The target is a gene transfer agent (GTA) like protein from Methylobacteriaceae.

Target sequence: MRTDTSRTAHYAEFAGRRRKFELRLGEIGELERRCGAGIGAIMLRLANHTFYGADVRETVRLGLIGGGEDLAGAEALMRYTVDGFPLSTHLQLAADILSAAVAGVEPEGNGETEGRSDAPATSPSGTAPGA

Starting binder sequence: SRRRQVRRLRRQVRRYKRRARRLSGRMSSTARRLVRSALRIAERLLRRIDEADDDDSDEILDLIDRIRFALSIIARILRSAS

Co-folded model of the target and the binder:
């Protein structure tokens, strides 16, 4: 049995399945080439709603490739799940993939509670502040 | 209500600013710059809400959604640093 120790992988439901997304150095290089900007600038374009279509599409596509999907499979998934839909549908997924690549993911099994861990901001709900 | 939502977002921005200062030493310089810049985006959008006409409901709701999205990016980076 193999334990996934990747600190830059993001897992999410996509196209009917839970899938692995990961941007390693090769995928980051290709992403930056295709988007014409560094990965940090791409993330800020998402946050500022000044993103290009490629910022979302290529992040998801290259994330799938780095997560193990082959080139033809990743392209087919883009055609059926992304290209026919508003890019805003996939903004959070793209941001999560980029965040994992830049800042890493939480260590598994740490046991610590942050106290003010909030849910993602898709609605105005929150956890009461902890002491 | 919309005013209650905006007040909640202001509190979250202030809370994330304080948390980012506290976690600064546990973040790379790239992560710190991203959090700082995303916080500035959220603060600018809050000012745009203050300046918007009250009857421009579509603009205000869009600004609220964009602030929430910026905060989600900040939250994920800070969680990774915790």
């Amino acid at each position: 049995m193999r334990t996934d120790t990747s600190r830059t992988a993001h897992y999410a439901e996509f196209a009917g399945r839970r899938r692995k997304f990961e941007l390693r150095l090769g995928e980051i290089g290709e992403l930056e080439r295709r988007c014409g900007a560094g990965i940090g600038a791409i993330m800020l374009r998402l946050a500022n709603h000044t993103f290009y279509g490629a910022d979302v599409r290529e992040t998801v596509r290259l994330g799938l490739i780095g997560g193990g999907e082959d080139l033809a499979g990743a392209e087919a998934l883009m055609r059926y799940t992304v290209d026919g839909f508003p890019l805003s549908t996939h903004l959070q997924l793209a941001a999560d993939i980029l965040s994992a690549a830049v800042a890493g993911v939480e260590p598994e099994g740490n046991g610590e509670t942050e106290g003010r861990s909030d849910a993602p901001a898709t609605s105005p709900s929150g956890t009461a502040p902890g002491a | 209500s919309r005013r209650r939502q905006v007040r909640r977002l202001r509190r979250q921005v202030r809370r994330y600013k304080r948390r980012a200062r506290r976690l600064s030493g546990r973040m790379s310089s790239t992560a710190r710059r991203l959090v700082r810049s995303a916080l500035r985006i959220a603060e600018r959008l809050l000012r745009r809400i203050d300046e918007a006409d009250d009857d421009d409901s579509d603009e205000i709701l869009d600004l609220i959604d964009r602030i929430r999205f910026a905060l989600s990016i900040i939250a994920r980076i800070l969680r990774s640093a915790s």

All structures and binding outcomes here come from computed models of the complex, and none was measured.

## Design 1

With Y16->H and R66->S, the binder is predicted to bind much worse than the starting design, which remains the current lead. No reliable complex emerges. In the lead, Y16 in the first helix has no consistent partner, while R66 in the third lies against target H49. Serine may be too short to reach that histidine, but either replacement could be responsible.

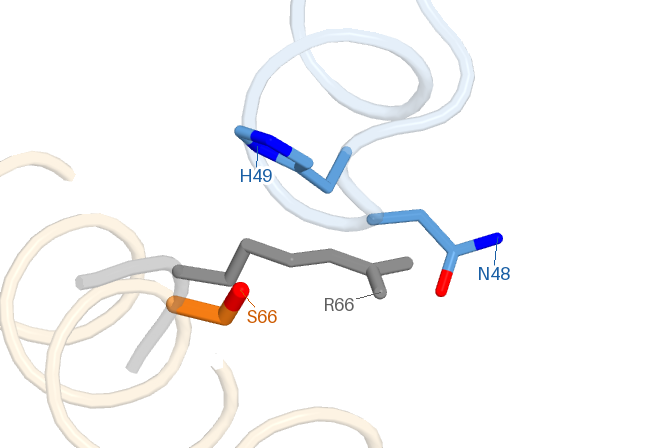
R66->S near target N48 and H49, with the old side chain in gray, the new one in orange and target residues in blue. Only one of the repeated predictions is pictured each time, with dashes for its possible hydrogen bonds; a bond that most other predictions lack is treated as absent in the text.

## Design 2

R18->E and R44->P give a design predicted to bind much worse, with no dependable placement on the target. Binder R18 makes no regular contact, but R44 hydrogen-bonds to target N48. Proline cannot donate that bond and tends to disrupt helices, so damage to the second helix is a plausible cause, although the charge reversal at 18 may contribute.

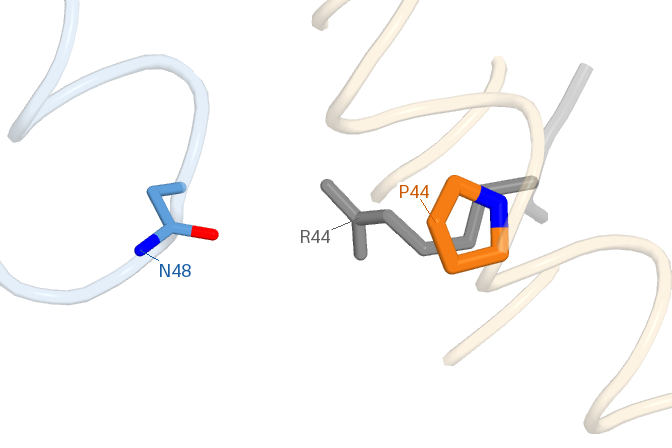
R44->P beside target N48.

## Design 3

A38->S and R68->Q leave predicted binding about the same, and neither is kept. Binder A38 in the second helix only grazes target L44; serine grazes L44 and A47 as the binder repositions. Neither side chain at 68 engages the target consistently. Both sites appear peripheral.

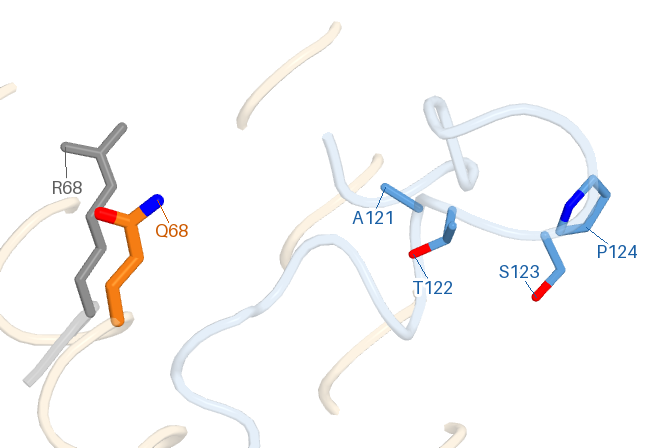
R68->Q with target A121 through P124.

## Design 4

The design carrying T30->V and R76->T is predicted to bind much worse, and its placement is uncertain. Binder T30 only brushes target V102, whereas R76 rests against target D96 and S99 and forms a salt bridge with D96. Short, neutral threonine cannot reproduce that charge pair, which makes it the likelier culprit.

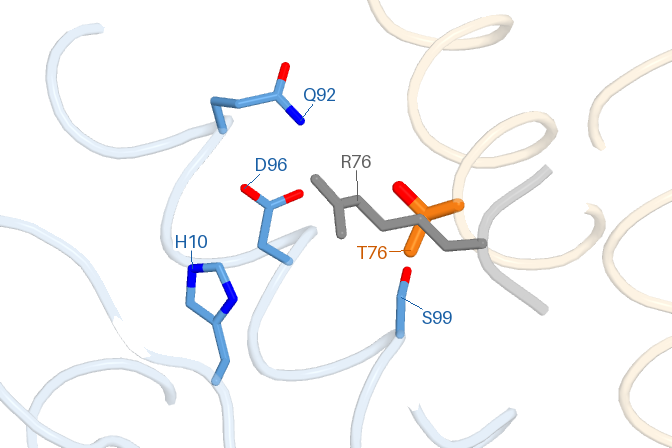
R76->T with target Q92, D96 and S99.

## Design 5

After Y16->Q and R79->Q, predicted binding is essentially unchanged, so the current lead stays. The binder settles differently, with Q16 lightly touching target D118. Position 79 gives up its salt bridge to target E106 for a faint contact with T113. That bridge seems dispensable, perhaps because exposed charge pairs gain little over being surrounded by water.

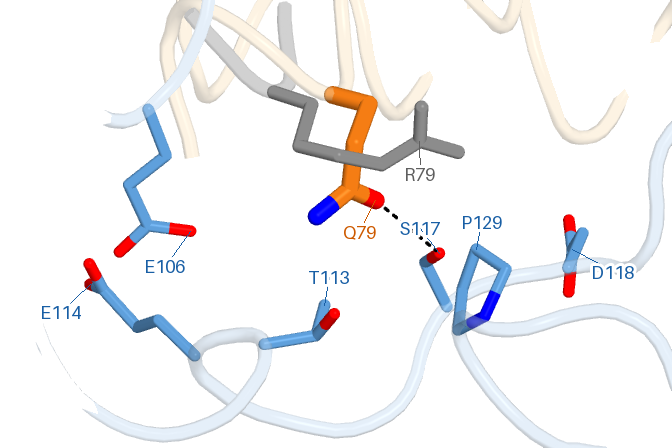
R79->Q with target E106, T113 and D118.

## Design 6

Q5->N, R15->Y, R66->K and F69->L together are predicted to bind worse. Binder positions 5 and 15 stay out of contact, and K66 still meets target H49. In the lead, F69 on the third helix nestles among target L46, A47, H49, L91, Q92 and A95. In the rearranged complex, leucine retains only L46, L91 and Q92. It probably fills this largely hydrophobic site less well than the broad aromatic ring.

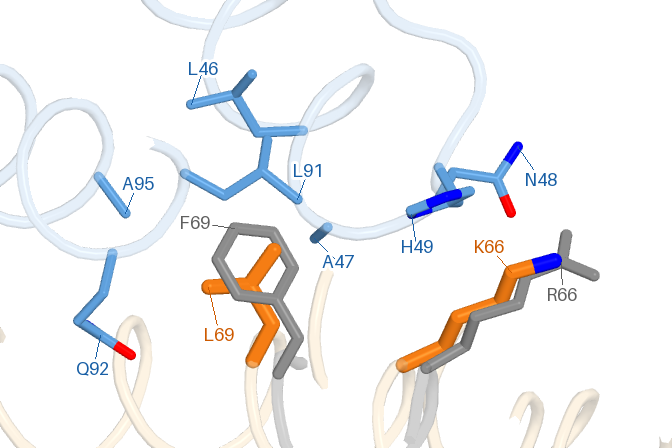
F69->L and R66->K with target L46, A47, H49, L91, Q92 and A95.

## Design 7

Combining F69->M with S72->K yields a design predicted to bind much worse. No trustworthy complex is available to inspect. Methionine exchanges the rigid ring at binder position 69 for a flexible chain, and lysine displaces the small serine that hydrogen-bonds to target Q92. Either could unsettle this stretch of the third helix against the target.

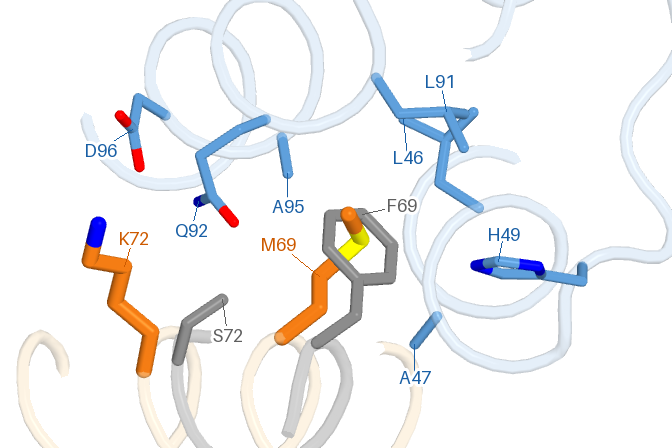
F69->M and S72->K with target L46, L91, Q92 and A95.

## Design 8

With Y16->N, F69->Y, I77->W and S82->F, the binder is predicted to bind much worse and finds no convincing orientation. Binder Y16 and the terminal S82 have no regular partners in the lead. Tyrosine adds a hydroxyl to the closely surrounded ring at 69, and tryptophan adds bulk where I77 meets target A103. Crowding is plausible at either site.

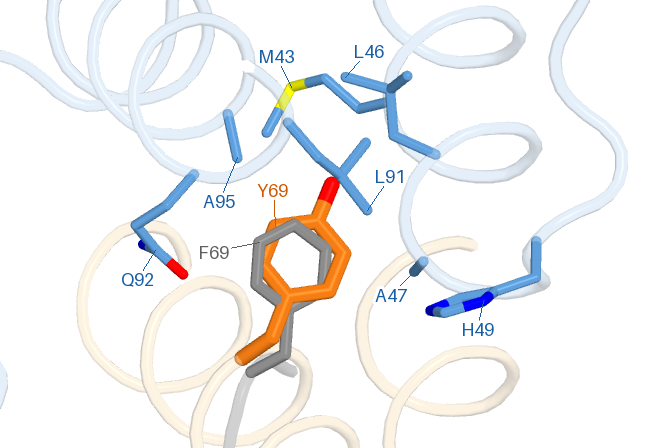
F69->Y among target L46, A47, L91, Q92 and A95.

## Design 9

R76->K and S80->A produce a design predicted to bind better, and it becomes the current lead. The binder moves on the target. K76 preserves the salt bridge to target D96, though it leaves S99 in this model. A80 still lies against target A103 but cannot make serine's hydrogen bond to the G104 backbone.

The contacts alone do not explain the gain. Alanine favors helices and suits a nonpolar neighbor, which may help, but the two effects are not separated.

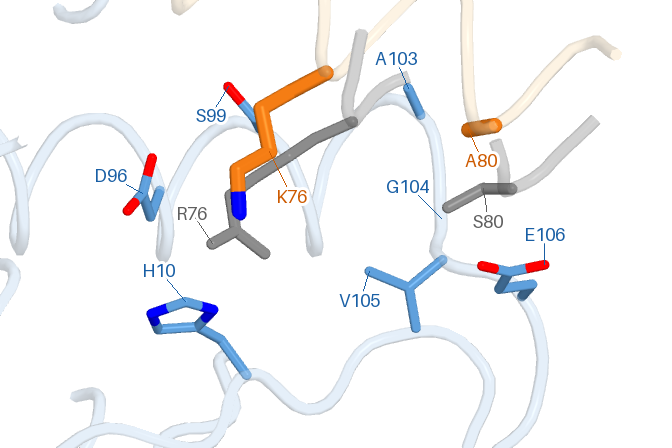
R76->K and S80->A with target D96, S99, A103 and G104.

## Design 10

Adding L34->V and A70->T gives a design predicted to bind much better, and both are carried into the new lead. On the second helix, V34 keeps target G40 and M43 but lets go of L44 and V102. On the third, where A70 had no regular partner, T70 hydrogen-bonds to the backbone of target A47.

Threonine can offer a hydroxyl at close range, and the smaller valine may permit the accompanying change in binder position. Either or both could account for the gain.

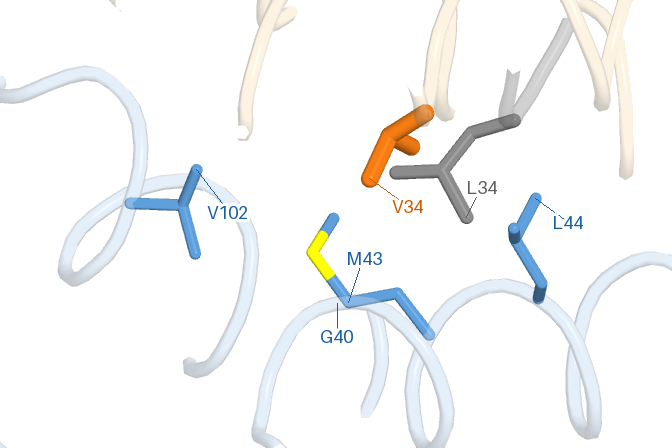
L34->V with target G40, M43, L44 and V102.

## Design 11

F69->Y, K76->T, R79->M and A80->S are together predicted to bind much worse than the current lead. The complex cannot be modelled reliably. Tyrosine again brings a hydroxyl to the site around target L46 and L91, and threonine removes the charge paired with target D96. Both appeared in earlier designs that fared poorly. The replacements facing target E106 and A103, at 79 and 80, cannot be judged separately.

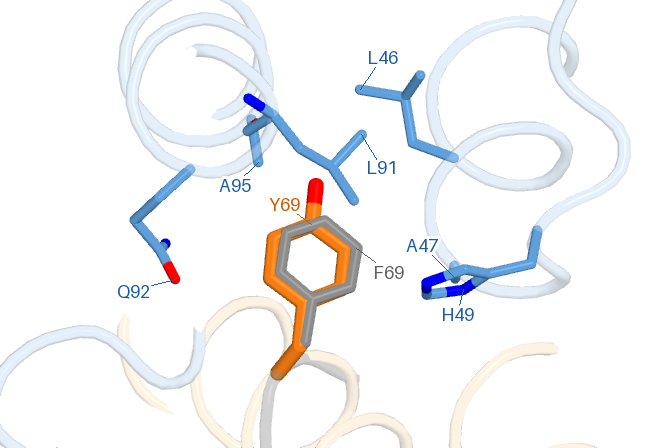
F69->Y laid onto the earlier design's pose, with target L46, A47, L91, Q92 and A95.

## Design 12

The design with V34->L, D55->G, F69->L and T70->V is predicted to bind worse. Binder L34 regains target L44, and loop position 55 stays out of contact. L69 holds target L91, Q92 and A95 but loses L46, A47 and H49. V70 touches target A47 but lacks the hydroxyl for the backbone hydrogen bond, and binder R79 parts from target E106. The losses at 69 and 70 offer a reasonable explanation, though neither is isolated.

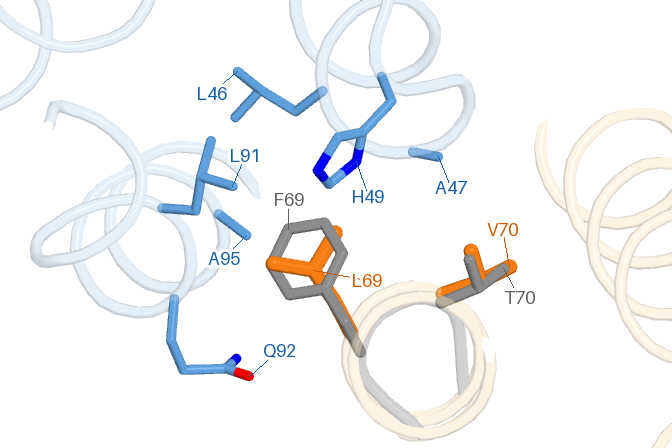
F69->L and T70->V with target L46, A47, L91, Q92 and A95.

## Design 13

With F69->K and K76->E, the binder is predicted to bind much worse, and no credible arrangement is found. In the lead's orientation, lysine would put a charge beside target L46 and L91, while glutamate would face the like charge of target D96. Both are chemically unfavorable.

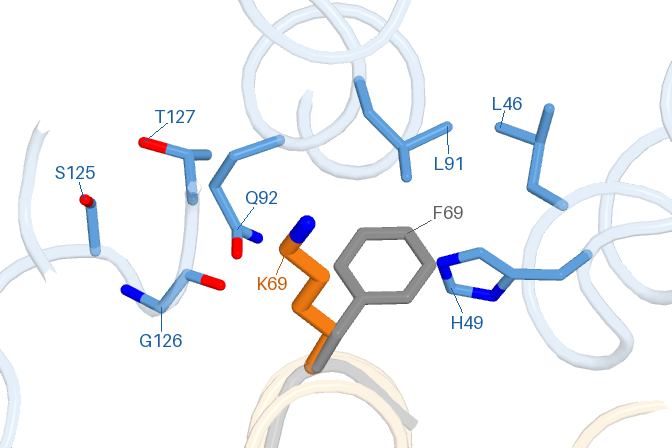
F69->K laid onto the earlier design's pose, with target L46, H49, L91 and Q92.

## Design 14

Q12->K, R68->E, L71->Y and I73->K make a design predicted to bind much worse, with its position on the target unresolved. In the lead, binder Q12 skims target P120, R68 skims T122 and S123, and L71 has no consistent partner. I73, however, sits against target A47 and A95. Burying lysine between these alanines would probably be costly, though the other replacements may add to the loss.

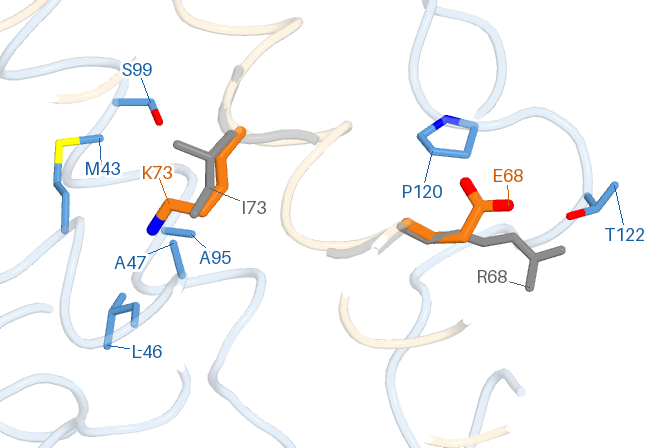
I73->K and R68->E laid onto the earlier design's pose, with target A47, A95, P120 and T122.

## Design 15

R8->Q, L45->W, D62->E and I73->M yield a design predicted to bind better, which takes over as the current lead. Binder position 8 remains out of contact, and E62 just reaches target H49. Unlike L45, W45 extends from the second helix to target A47, N48 and H49. M73 keeps target A47 and trades A95 for M43, while binder T70 now also nestles against A47.

Flexible, nonpolar methionine and the broad tryptophan ring may improve the fit around A47, but their shares of the gain are unclear.

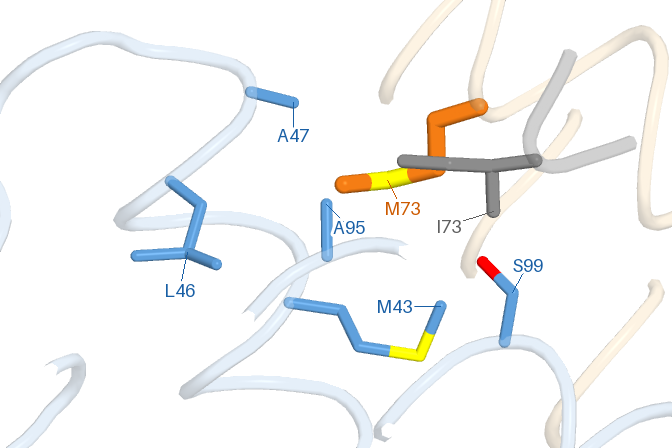
I73->M with target M43, A47 and A95.

## Design 16

W45->I and E62->D make no appreciable difference to predicted binding, and the current lead is retained. Neither shorter side chain reaches the target consistently, and binder T70 loses its close packing with target A47. The tryptophan contacts therefore seem optional. This points tentatively to M73 as the useful replacement in design 15, though Q8 is also still present.

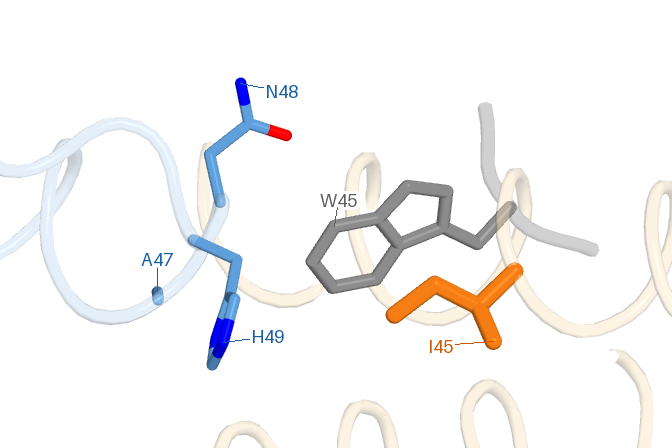
W45->I with target A47, N48 and H49.

## Design 17

With D65->N and R66->N, the binder is predicted to bind about as well as the current lead, so neither is adopted. Binder position 65 has no regular partner in either form. N66 stays against target H49 and adds a hydrogen bond to it. Position 66 apparently needs neither a long side chain nor a positive charge, and an extra hydrogen bond need not bring a gain.

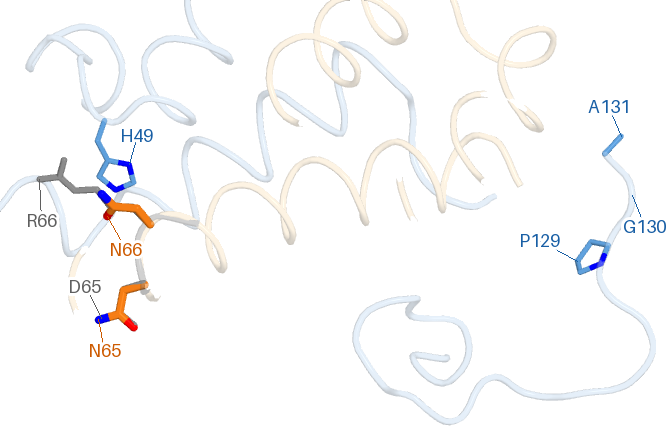
R66->N and D65->N near target H49.

## The resulting binder

Design 15 is the best overall and is predicted to bind much better than the start. It carries R8->Q, L34->V, L45->W, D62->E, A70->T, I73->M, R76->K and S80->A.

Final binder sequence: SRRRQVRQLRRQVRRYKRRARRLSGRMSSTARRVVRSALRIAERWLRRIDEADDDDSDEILELIDRIRFTLSMIAKILRAAS

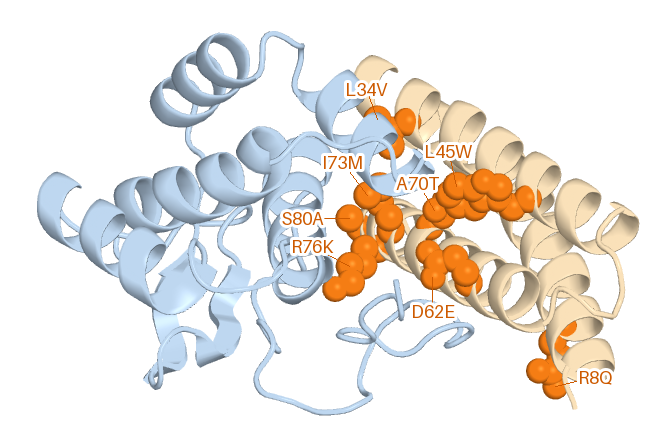
The final complex, with the target in pale blue, the binder in pale orange and side chains that differ from the start as orange spheres.

## What this target wants

The predictions favor a binder whose second and third helices cover the target's helical surface around M43 to N48 and L91 to A103. They favor phenylalanine at binder position 69, against target L46, A47, L91, Q92 and A95. Every design replacing it is predicted to bind worse, although each also carries other replacements. Nearby, they favor threonine at 70 to hydrogen-bond with the target A47 backbone, a nonpolar residue such as methionine at 73, and a positive charge at 76 to pair with target D96.

Compact nonpolar side chains appear to suit the ends of the patch, with binder V34 against target G40 and M43, and binder I77 and A80 against target A103. Binder S37, I41 and R44 complete the surface facing target L44, A47 and N48. Binder positions 45, 66 and 79 contact the target but tolerate some alternatives.

The predictions argue against charge at 69 or 73, a neutral or acidic residue at 76, and proline at 44 in the second helix. More tentatively, they also discourage added bulk at 72 or 77.